# A helical minibinder against a bacterial DUF1330 protein

The binder covers a surface of a bacterial DUF1330 domain-containing protein where strands meet a helical segment. Hydrophobic side chains form a patch there, bordered by charged residues on the helical side and polar loops on the other. All structures and binding outcomes here come from computational prediction rather than measurement.

Target sequence: MSAYCVFDLLNVTDPEKMEQYRAGVFDNVARHGGKYLTVGGNPAVAEGHWQPNFLVVIEFPSLQQAHDWYDSDDYADLKALSLSGSESNAVFVEGF

Starting binder sequence: MSEAERFREIRARMKEALRIYREYLRRGKESREVDRAYQQAFFRALFAEETGEPLDRLEAALQRVFELLAAQ

The two are predicted to dock like this:
């Protein structure tokens, strides 16, 4: 069953760190079997209170592979850049 | 002007917007419209090479940020 990592990027706190993150993250995700489905997405709120800012959706072949990527040593430095250089909300969801 | 030169100009203008935005925050200002416009423009410009966002659209988004900040 596929899985989807959904990130809502809210605030930049360190632009230099985010530039370093950008430079590496697309290749990193691809190496772990992930596929970007949207980056930014121009979200249009249809209902509810959630006001997403900049939505990123990454598809992985399974929820386990999504968690393995996120917790991998290979992603760790990029993860640290993102967590210290920005604020976001993220959820991993299983598809069919 | 080449596309690479336009993109470099956009990045330079984003740095100027950051400086003005930081001063706006330092003055204790708070506006969801200003904050959202700035943050969206930042992430759009950051990932533009990968998403293929048209440079005219990025330039317009950045101009709106400057206009909103100037009104503060």
């Amino acid at each position: 069953m596929s899985a989807y990592c959904v990130f809502d990027l809210l605030n930049v706190t360190d632009p230099e760190k985010m530039e370093q993150y950008r430079a590496g993250v697309f290749d990193n995700v691809a190496r772990h079997g992930g596929k970007y489905l949207t980056v930014g997405g121009n979200p249009a709120v249809a209902e509810g209170h959630w006001q997403p800012n900049f939505l990123v959706v990454i598809e992985f072949p399974s929820l386990q592979q999504a968690h393995d990527w996120y917790d991998s040593d290979d992603y760790a430095d990029l993860k640290a850049l993102s967590l210290s250089g920005s604020e976001s909300n993220a959820v991993f969801v299983e598809g069919f | 002007m080449s596309e690479a030169e336009r993109f470099r100009e956009i990045r330079a203008r984003m740095k100027e917007a950051l400086r003005i935005y930081r001063e706006y925050l330092r003055r204790g200002k708070e506006s969801r419209e200003v904050d959202r416009a700035y943050q969206q423009a930042f992430f759009r410009a950051l990932f533009a090479e990968e998403t293929g966002e048209p440079l005219d659209r990025l330039e317009a988004a950045l101009q709106r940020v400057f206009e909103l900040l100037a009104a503060q």

The 72-residue binder meets the target mainly through its second helix. Each step compares a variant with the reference, the best design so far, beginning with the starting sequence. Residues belong to the binder unless identified as the target's.

## Helix 2 and the target's helical side

Problem 1. What follows from F42Y and E50W?

Solution. The predicted stability of the complex stays about the same, so the reference stands. Y42 keeps the phenylalanine's contacts with target V12 and P15 but loses target M18. W50 gives up a salt bridge to target R22, stays against target F26 and reaches target Y36 and V39. New hydrophobic contact may offset the losses.

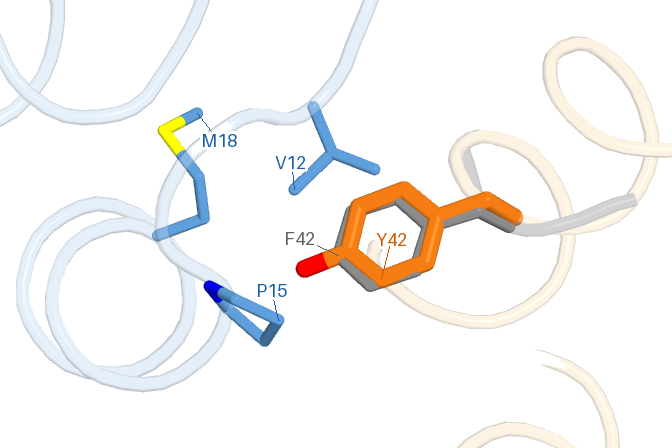
F42Y beside target V12, P15 and M18, with the old side chain gray, the new one orange and target residues blue. In every panel, a dashed line is a polar contact in that particular model; some don't hold up in repeat predictions, and the text doesn't count them.

Problem 2. How does the complex respond to R11N with F47D?

Solution. These changes are predicted to destabilize it greatly and are dropped. In the reference, R11 forms a salt bridge with target E19, and F47 nestles among target L9, R22, F26, V39 and F54. The variant cannot be placed reliably, so its contacts are unknown. Burying a short, charged aspartate in place of an aromatic ring is a plausible cost, though R11N may contribute.

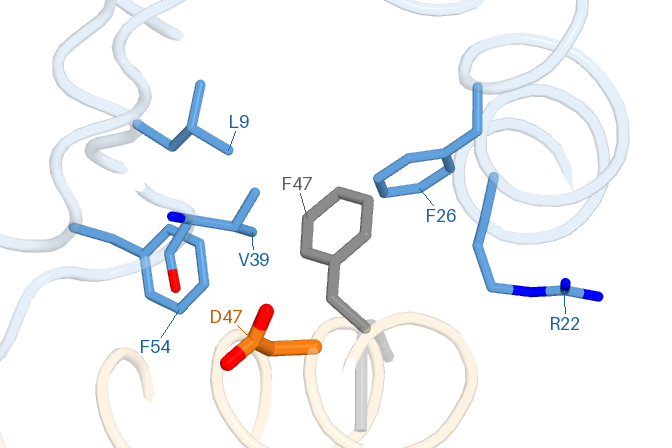
F47D, with the variant laid onto the reference's pose, among target L9, R22, F26, V39 and F54.

## Helix 1 and the target's strand edge

Problem 3. What happens with R11W and Q39N?

Solution. The pair is predicted to stabilize the complex, and the variant becomes the reference. W11 replaces the salt bridge to target E19 with a hydrogen bond and packing, and removes a positive charge near target R22. The shorter N39 keeps the glutamine's contact with target N11 and its hydrogen bond to the target V12 backbone, while adding target L10. Q40 also gains a hydrogen bond to target N53. Either change could be responsible.

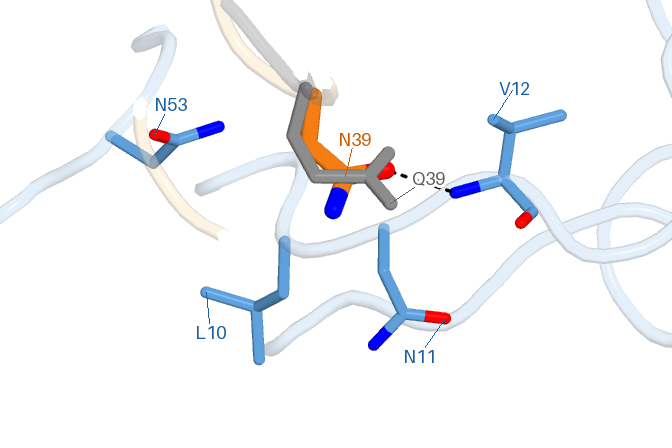
Q39N beside target L10, N11, V12 and N53.

Problem 4. What is the effect of W11R with L18E?

Solution. Further stabilization is predicted, and both changes join N39 in the reference. The restored arginine only grazes target E19, without the tryptophan's hydrogen bond. E18 rests against target P15, as the leucine does. These contacts do not explain the gain, although glutamate may suit a partly exposed position at the edge of the interface.

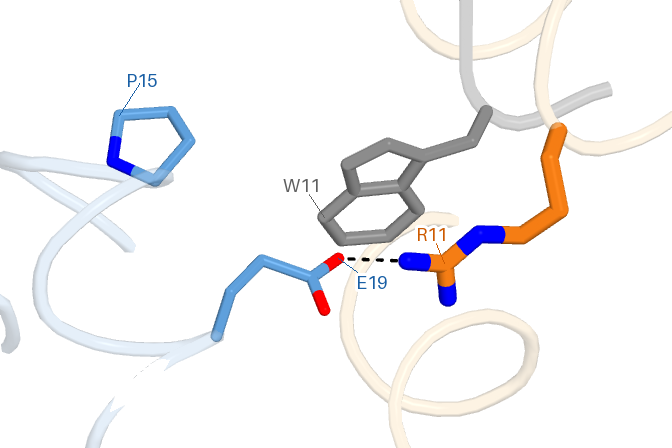
W11R near target P15 and E19.

## The middle of helix 2 and the start of helix 1

Problem 5. How do F43L and F47L fare together?

Solution. They are predicted to destabilize the complex severely, and both phenylalanines stay. F43 lies against target L9, N11, V12 and F54; L43 no longer reaches target N11. L47 loses target L9. Nearby, N39 parts from target L10 and F42 from target M18. Leucine is hydrophobic but smaller, which suggests that this patch needs the bulk or flat shape of a ring at one or both positions.

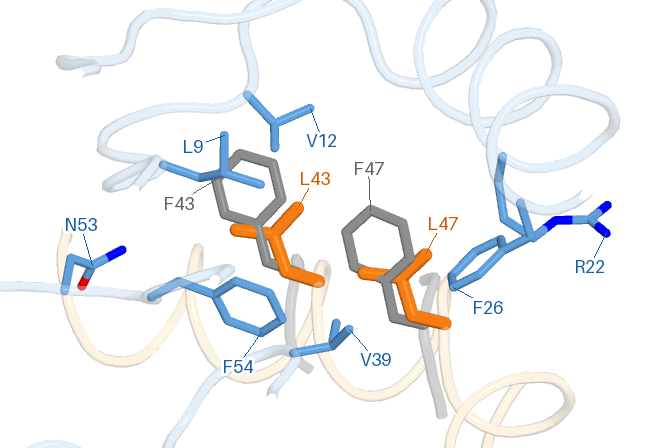
F43L and F47L among target L9, V12, R22, F26, V39 and F54.

Problem 6. What comes of combining N39D with F43Q?

Solution. A large destabilization is predicted, and neither change is kept. D39 retains the hydrogen bond to the target V12 backbone and adds one to target N53, but loses target L10. Q43 hydrogen-bonds to the target L9 backbone, while its packing shrinks to target V12 and F54. E18, F42 and F47 also lose contacts. The new polar bonds probably cannot repay the lost packing and the cost of stripping water from these groups.

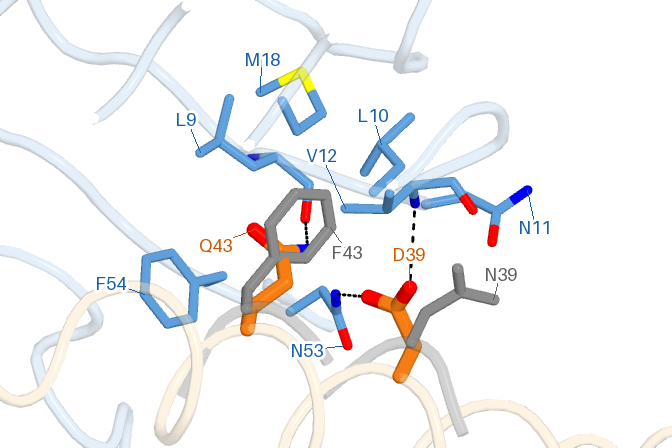
N39D and F43Q near target L9, L10, N11, V12, N53 and F54.

Problem 7. What do R44W and L46Q do to the complex?

Solution. Together they are predicted to destabilize it sharply, so the reference holds. W44 keeps the arginine's contact with target F54 and extends to target G40 and N42. L46 fits against target M18, E19 and R22, whereas Q46 meets only target E19. N39 also loses target L10, and F47 loses target L9. A polar amide may sit poorly against the carbon chains surrounding position 46, but the bulky tryptophan could also disturb the fit.

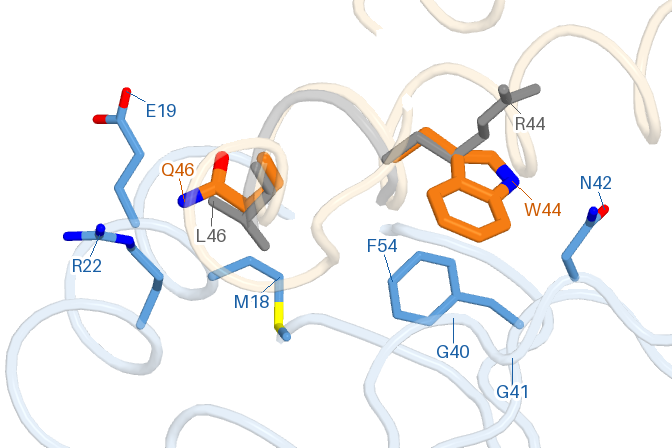
R44W and L46Q with target M18, E19, R22, G40, N42 and F54.

Problem 8. What results from F7L and E9V in helix 1?

Solution. Predicted stability is essentially unchanged, and the variant is set aside. Neither position makes lasting contact with the target before or after the change, which probably explains why losing a ring and a charge matters so little here.

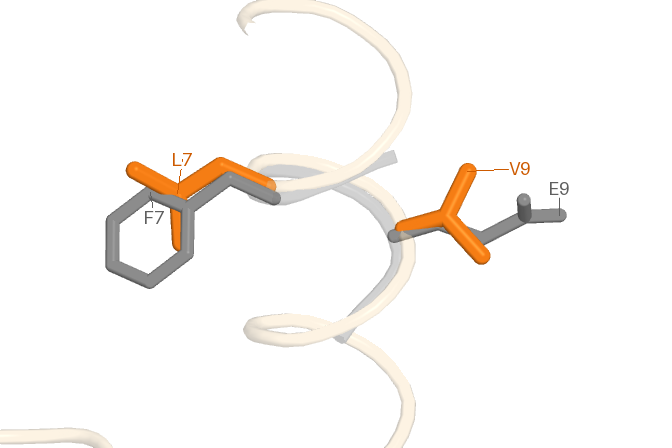
F7L and E9V, with no target residue close enough to be drawn.

Problem 9. How does L46K with T51V compare with the reference?

Solution. This step is predicted to destabilize the complex greatly and is not carried forward. K46 forms a salt bridge with target E19 and still touches target R22, but loses the leucine's contact with target M18. V51 meets target V39 just as threonine does, while F47 loses target L9. As in step 7, a polar residue at 46 accompanies a large loss, suggesting that nonpolar packing is worth more here than a charge pair.

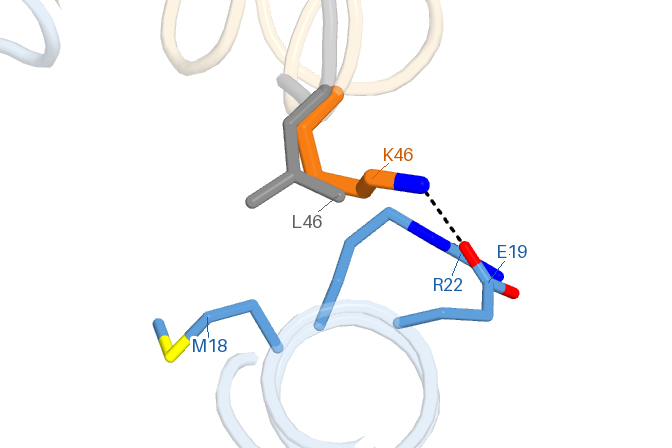
L46K beside target M18, E19 and R22.

## The rim facing the target's loops

Problem 10. What is the outcome of N39Q and Q40S?

Solution. The changes are predicted to destabilize the complex, and the reference remains. Q39 keeps the hydrogen bond to the target V12 backbone but loses target L10. Q40 lies against target N53 and hydrogen-bonds to its side chain and backbone; the short S40 retains only a backbone hydrogen bond with that residue. This step alone cannot separate the two losses.

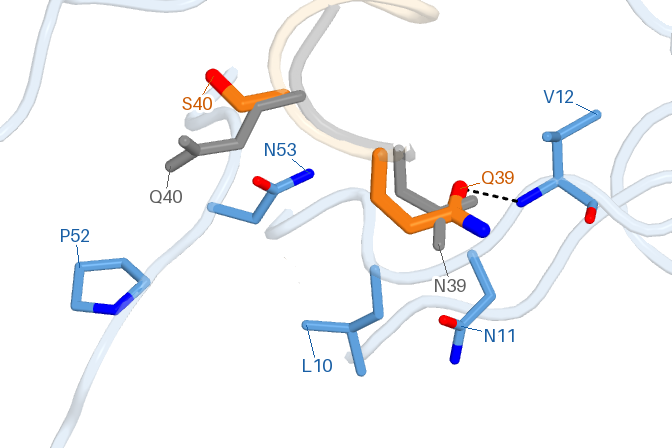
N39Q and Q40S beside target L10, N11, V12, P52 and N53.

Problem 11. What happens when R11L accompanies R57M?

Solution. The complex is predicted to be about as stable as before, so both arginines stay. R11 merely brushes target E19, as R57 in helix 3 does target N42, and neither replacement holds a contact. N39 also loses target L10, so that contact alone seems not to be decisive.

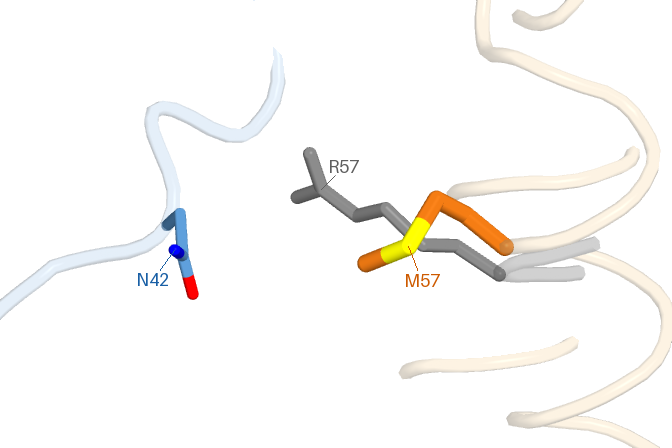
R57M near target N42.

Problem 12. How do R36A and Q40S affect the complex?

Solution. They leave its predicted stability roughly level and are not adopted. R36 hydrogen-bonds to the backbone of target Q51 and P52, whereas A36 only skims target N53. S40 gives up the glutamine's hydrogen bonds and lightly touches target N53 and F54. These rim bonds may be worth little because water can satisfy the same groups.

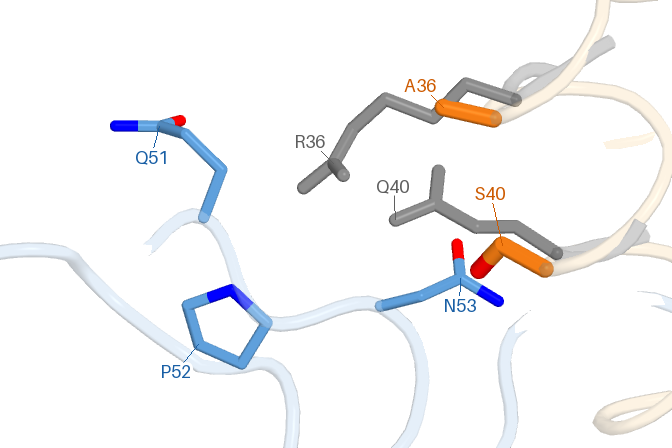
R36A and Q40S beside target Q51, P52 and N53.

Problem 13. What follows from pairing A12E with Q40S?

Solution. No clear shift in stability is predicted, and the reference stands. Position 12 has no persistent target contact with either side chain, and S40 again trades hydrogen bonds for a glancing approach to target N53 and F54. Since Q40S is tolerated here and in step 12, N39Q becomes the likelier cause of the loss in step 10.

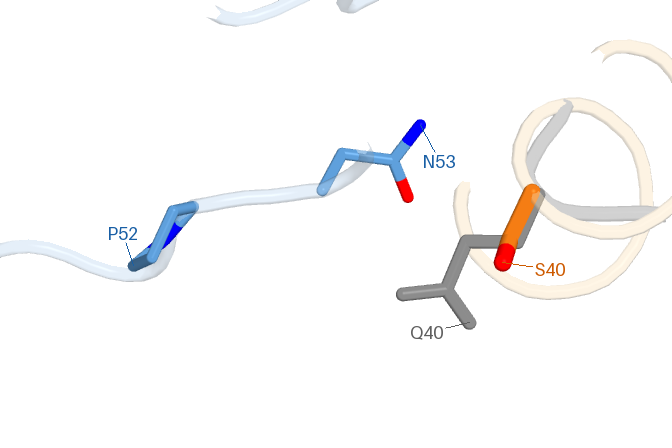
Q40S beside target P52 and N53.

Problem 14. What do F7R and Q40N bring?

Solution. The predicted effect on the complex is neutral, and neither is retained. Position 7 remains without a settled target contact. N40 keeps the hydrogen bond to the target N53 backbone but loses the glutamine's other contacts with that residue, further evidence that position 40 accepts shorter polar side chains.

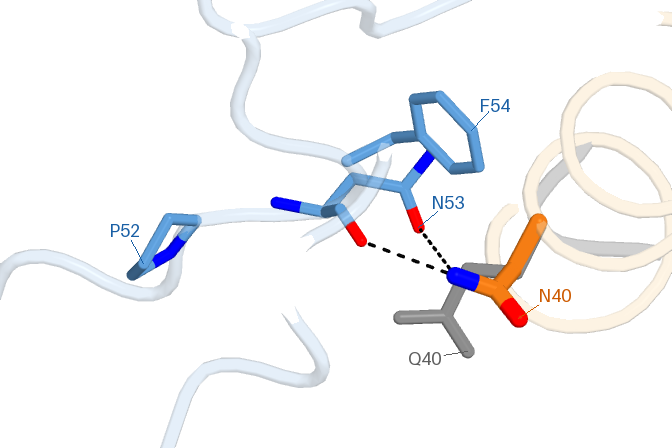
Q40N near target P52, N53 and F54.

## Across the target's strands and helical side

Problem 15. How does the design fare with F43I and R44I?

Solution. The pair is predicted to destabilize the complex severely and is discarded. I43 touches target L9, V12 and F54 but misses target N11, while I44 keeps the arginine's contact with target F54. Elsewhere, L46 gains a backbone hydrogen bond with target R22 and T51 reaches target F26, but E18, R36 and N39 lose contacts. Branched isoleucine may fill the ring's space poorly and shift the helix, though the two changes are not separated.

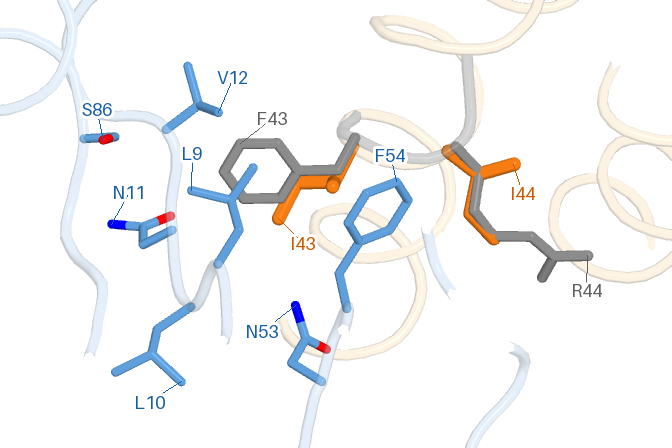
F43I and R44I among target L9, N11, V12, N53, F54 and S86.

Problem 16. What is the effect of E50D with Q63D?

Solution. Predicted stability hardly moves, so the reference is kept. D50 preserves the salt bridge with target R22 and the contact with target F26, although it no longer lies along the arginine as E50 does. Position 63 makes no regular target contact in either form. A shorter acid appears adequate at 50.

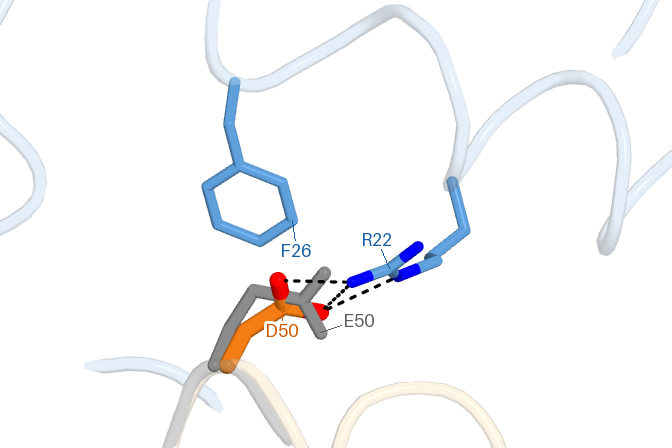
E50D beside target R22 and F26.

Problem 17. What comes of E18R and L46V?

Solution. Destabilization of the complex is predicted, and both changes are dropped. R18 stays against target P15 and adds a salt bridge to target E16, while R44 gains a hydrogen bond to target N42. V46 keeps target E19 and R22 but falls short of target M18. Every replacement tried at 46 loses that methionine contact, which suggests that leucine's reach matters, though each comes with a second change.

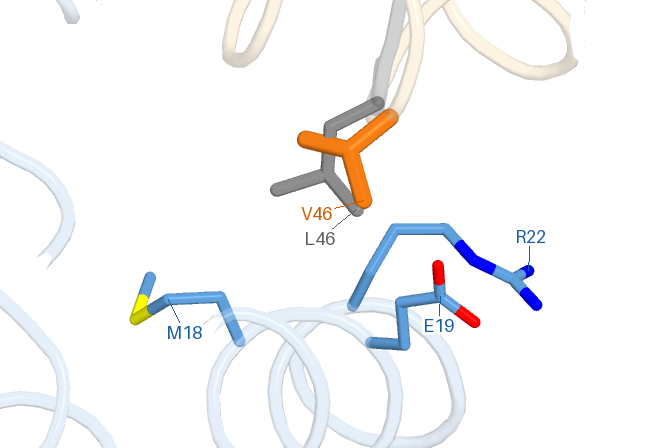
L46V beside target M18, E19 and R22.

Problem 18. How does the complex respond to R11K and L55A?

Solution. It is predicted to be neither stabilized nor destabilized appreciably, and the reference holds. K11 loses the arginine's faint touch on target E19, and position 55 has no consistent target contact as leucine or alanine. Together with step 11, this suggests that R11 contributes little in the reference.

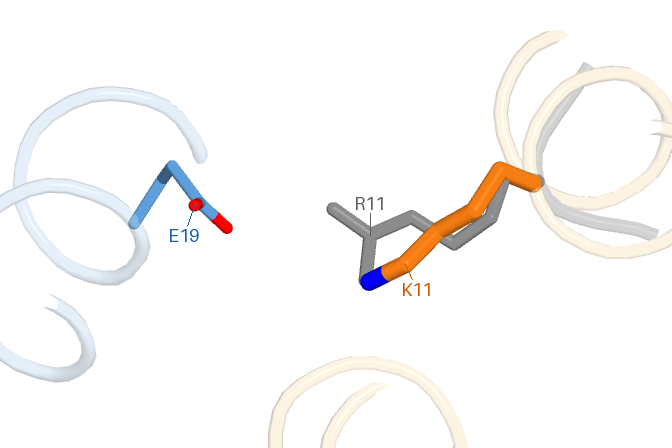
R11K near target E19.

Problem 19. What happens with E18D and F43K?

Solution. They are predicted to destabilize the complex greatly and are not kept. D18 loses the glutamate's contact with target P15. K43 still lies against target L9, V12 and F54, and hydrogen-bonds to target N53 and the backbone of target L9 and L10, but loses target N11. R36 loses its hydrogen bonds to the target's loop, and N39 loses target L10. Burying a charge probably costs more than the new bonds return, though E18D may add to the loss.

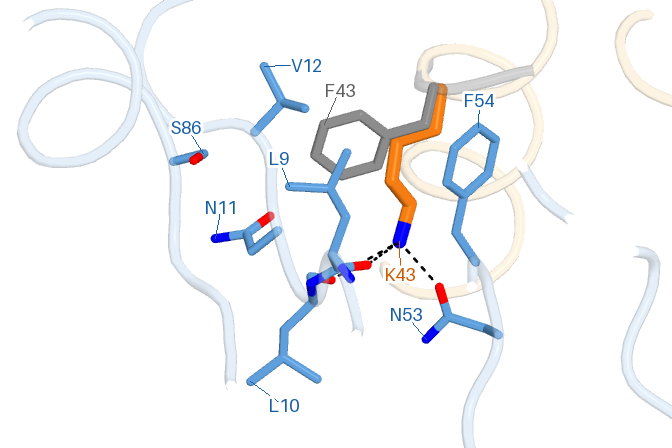
F43K among target L9, L10, N11, V12, N53 and F54.

## The whole interface

The best design is the variant from step 4, which differs from the start by L18E and Q39N. Its complex is predicted to be far more stable than the starting one, and its interface is modelled with confidence.

Final binder sequence: MSEAERFREIRARMKEAERIYREYLRRGKESREVDRAYNQAFFRALFAEETGEPLDRLEAALQRVFELLAAQ

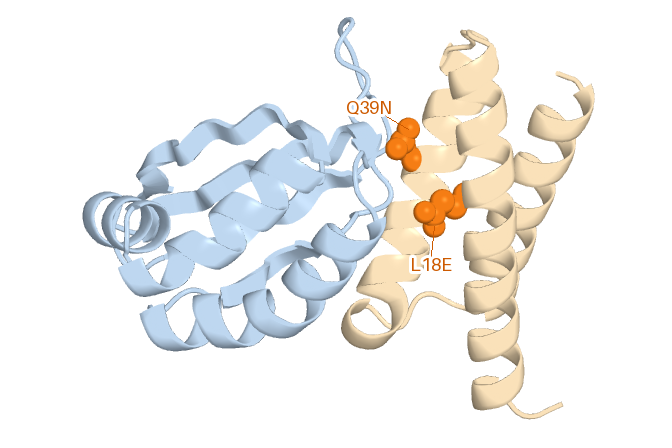
The final complex, with the target pale blue, the binder pale orange and the changed side chains E18 and N39 as orange spheres.

## What this target wants from a binder

The predictions favor a helix that presents phenylalanines at 43 and 47 to the patch around target L9, V12, F26, V39 and F54, and a leucine at 46 that reaches target M18. They also favor asparagine at 39 along target L10 to V12, and glutamate at 18 beside target P15. Because the changes come in pairs, each of these preferences is an inference.

The periphery appears more permissive. Tyrosine is tolerated at 42, aspartate or tryptophan at 50, alanine at 36, shorter polar residues at 40 and varied side chains at 11. What the predictions disfavor is a smaller, polar or charged side chain at 43, 46 or 47, even when it offers a new hydrogen bond or salt bridge.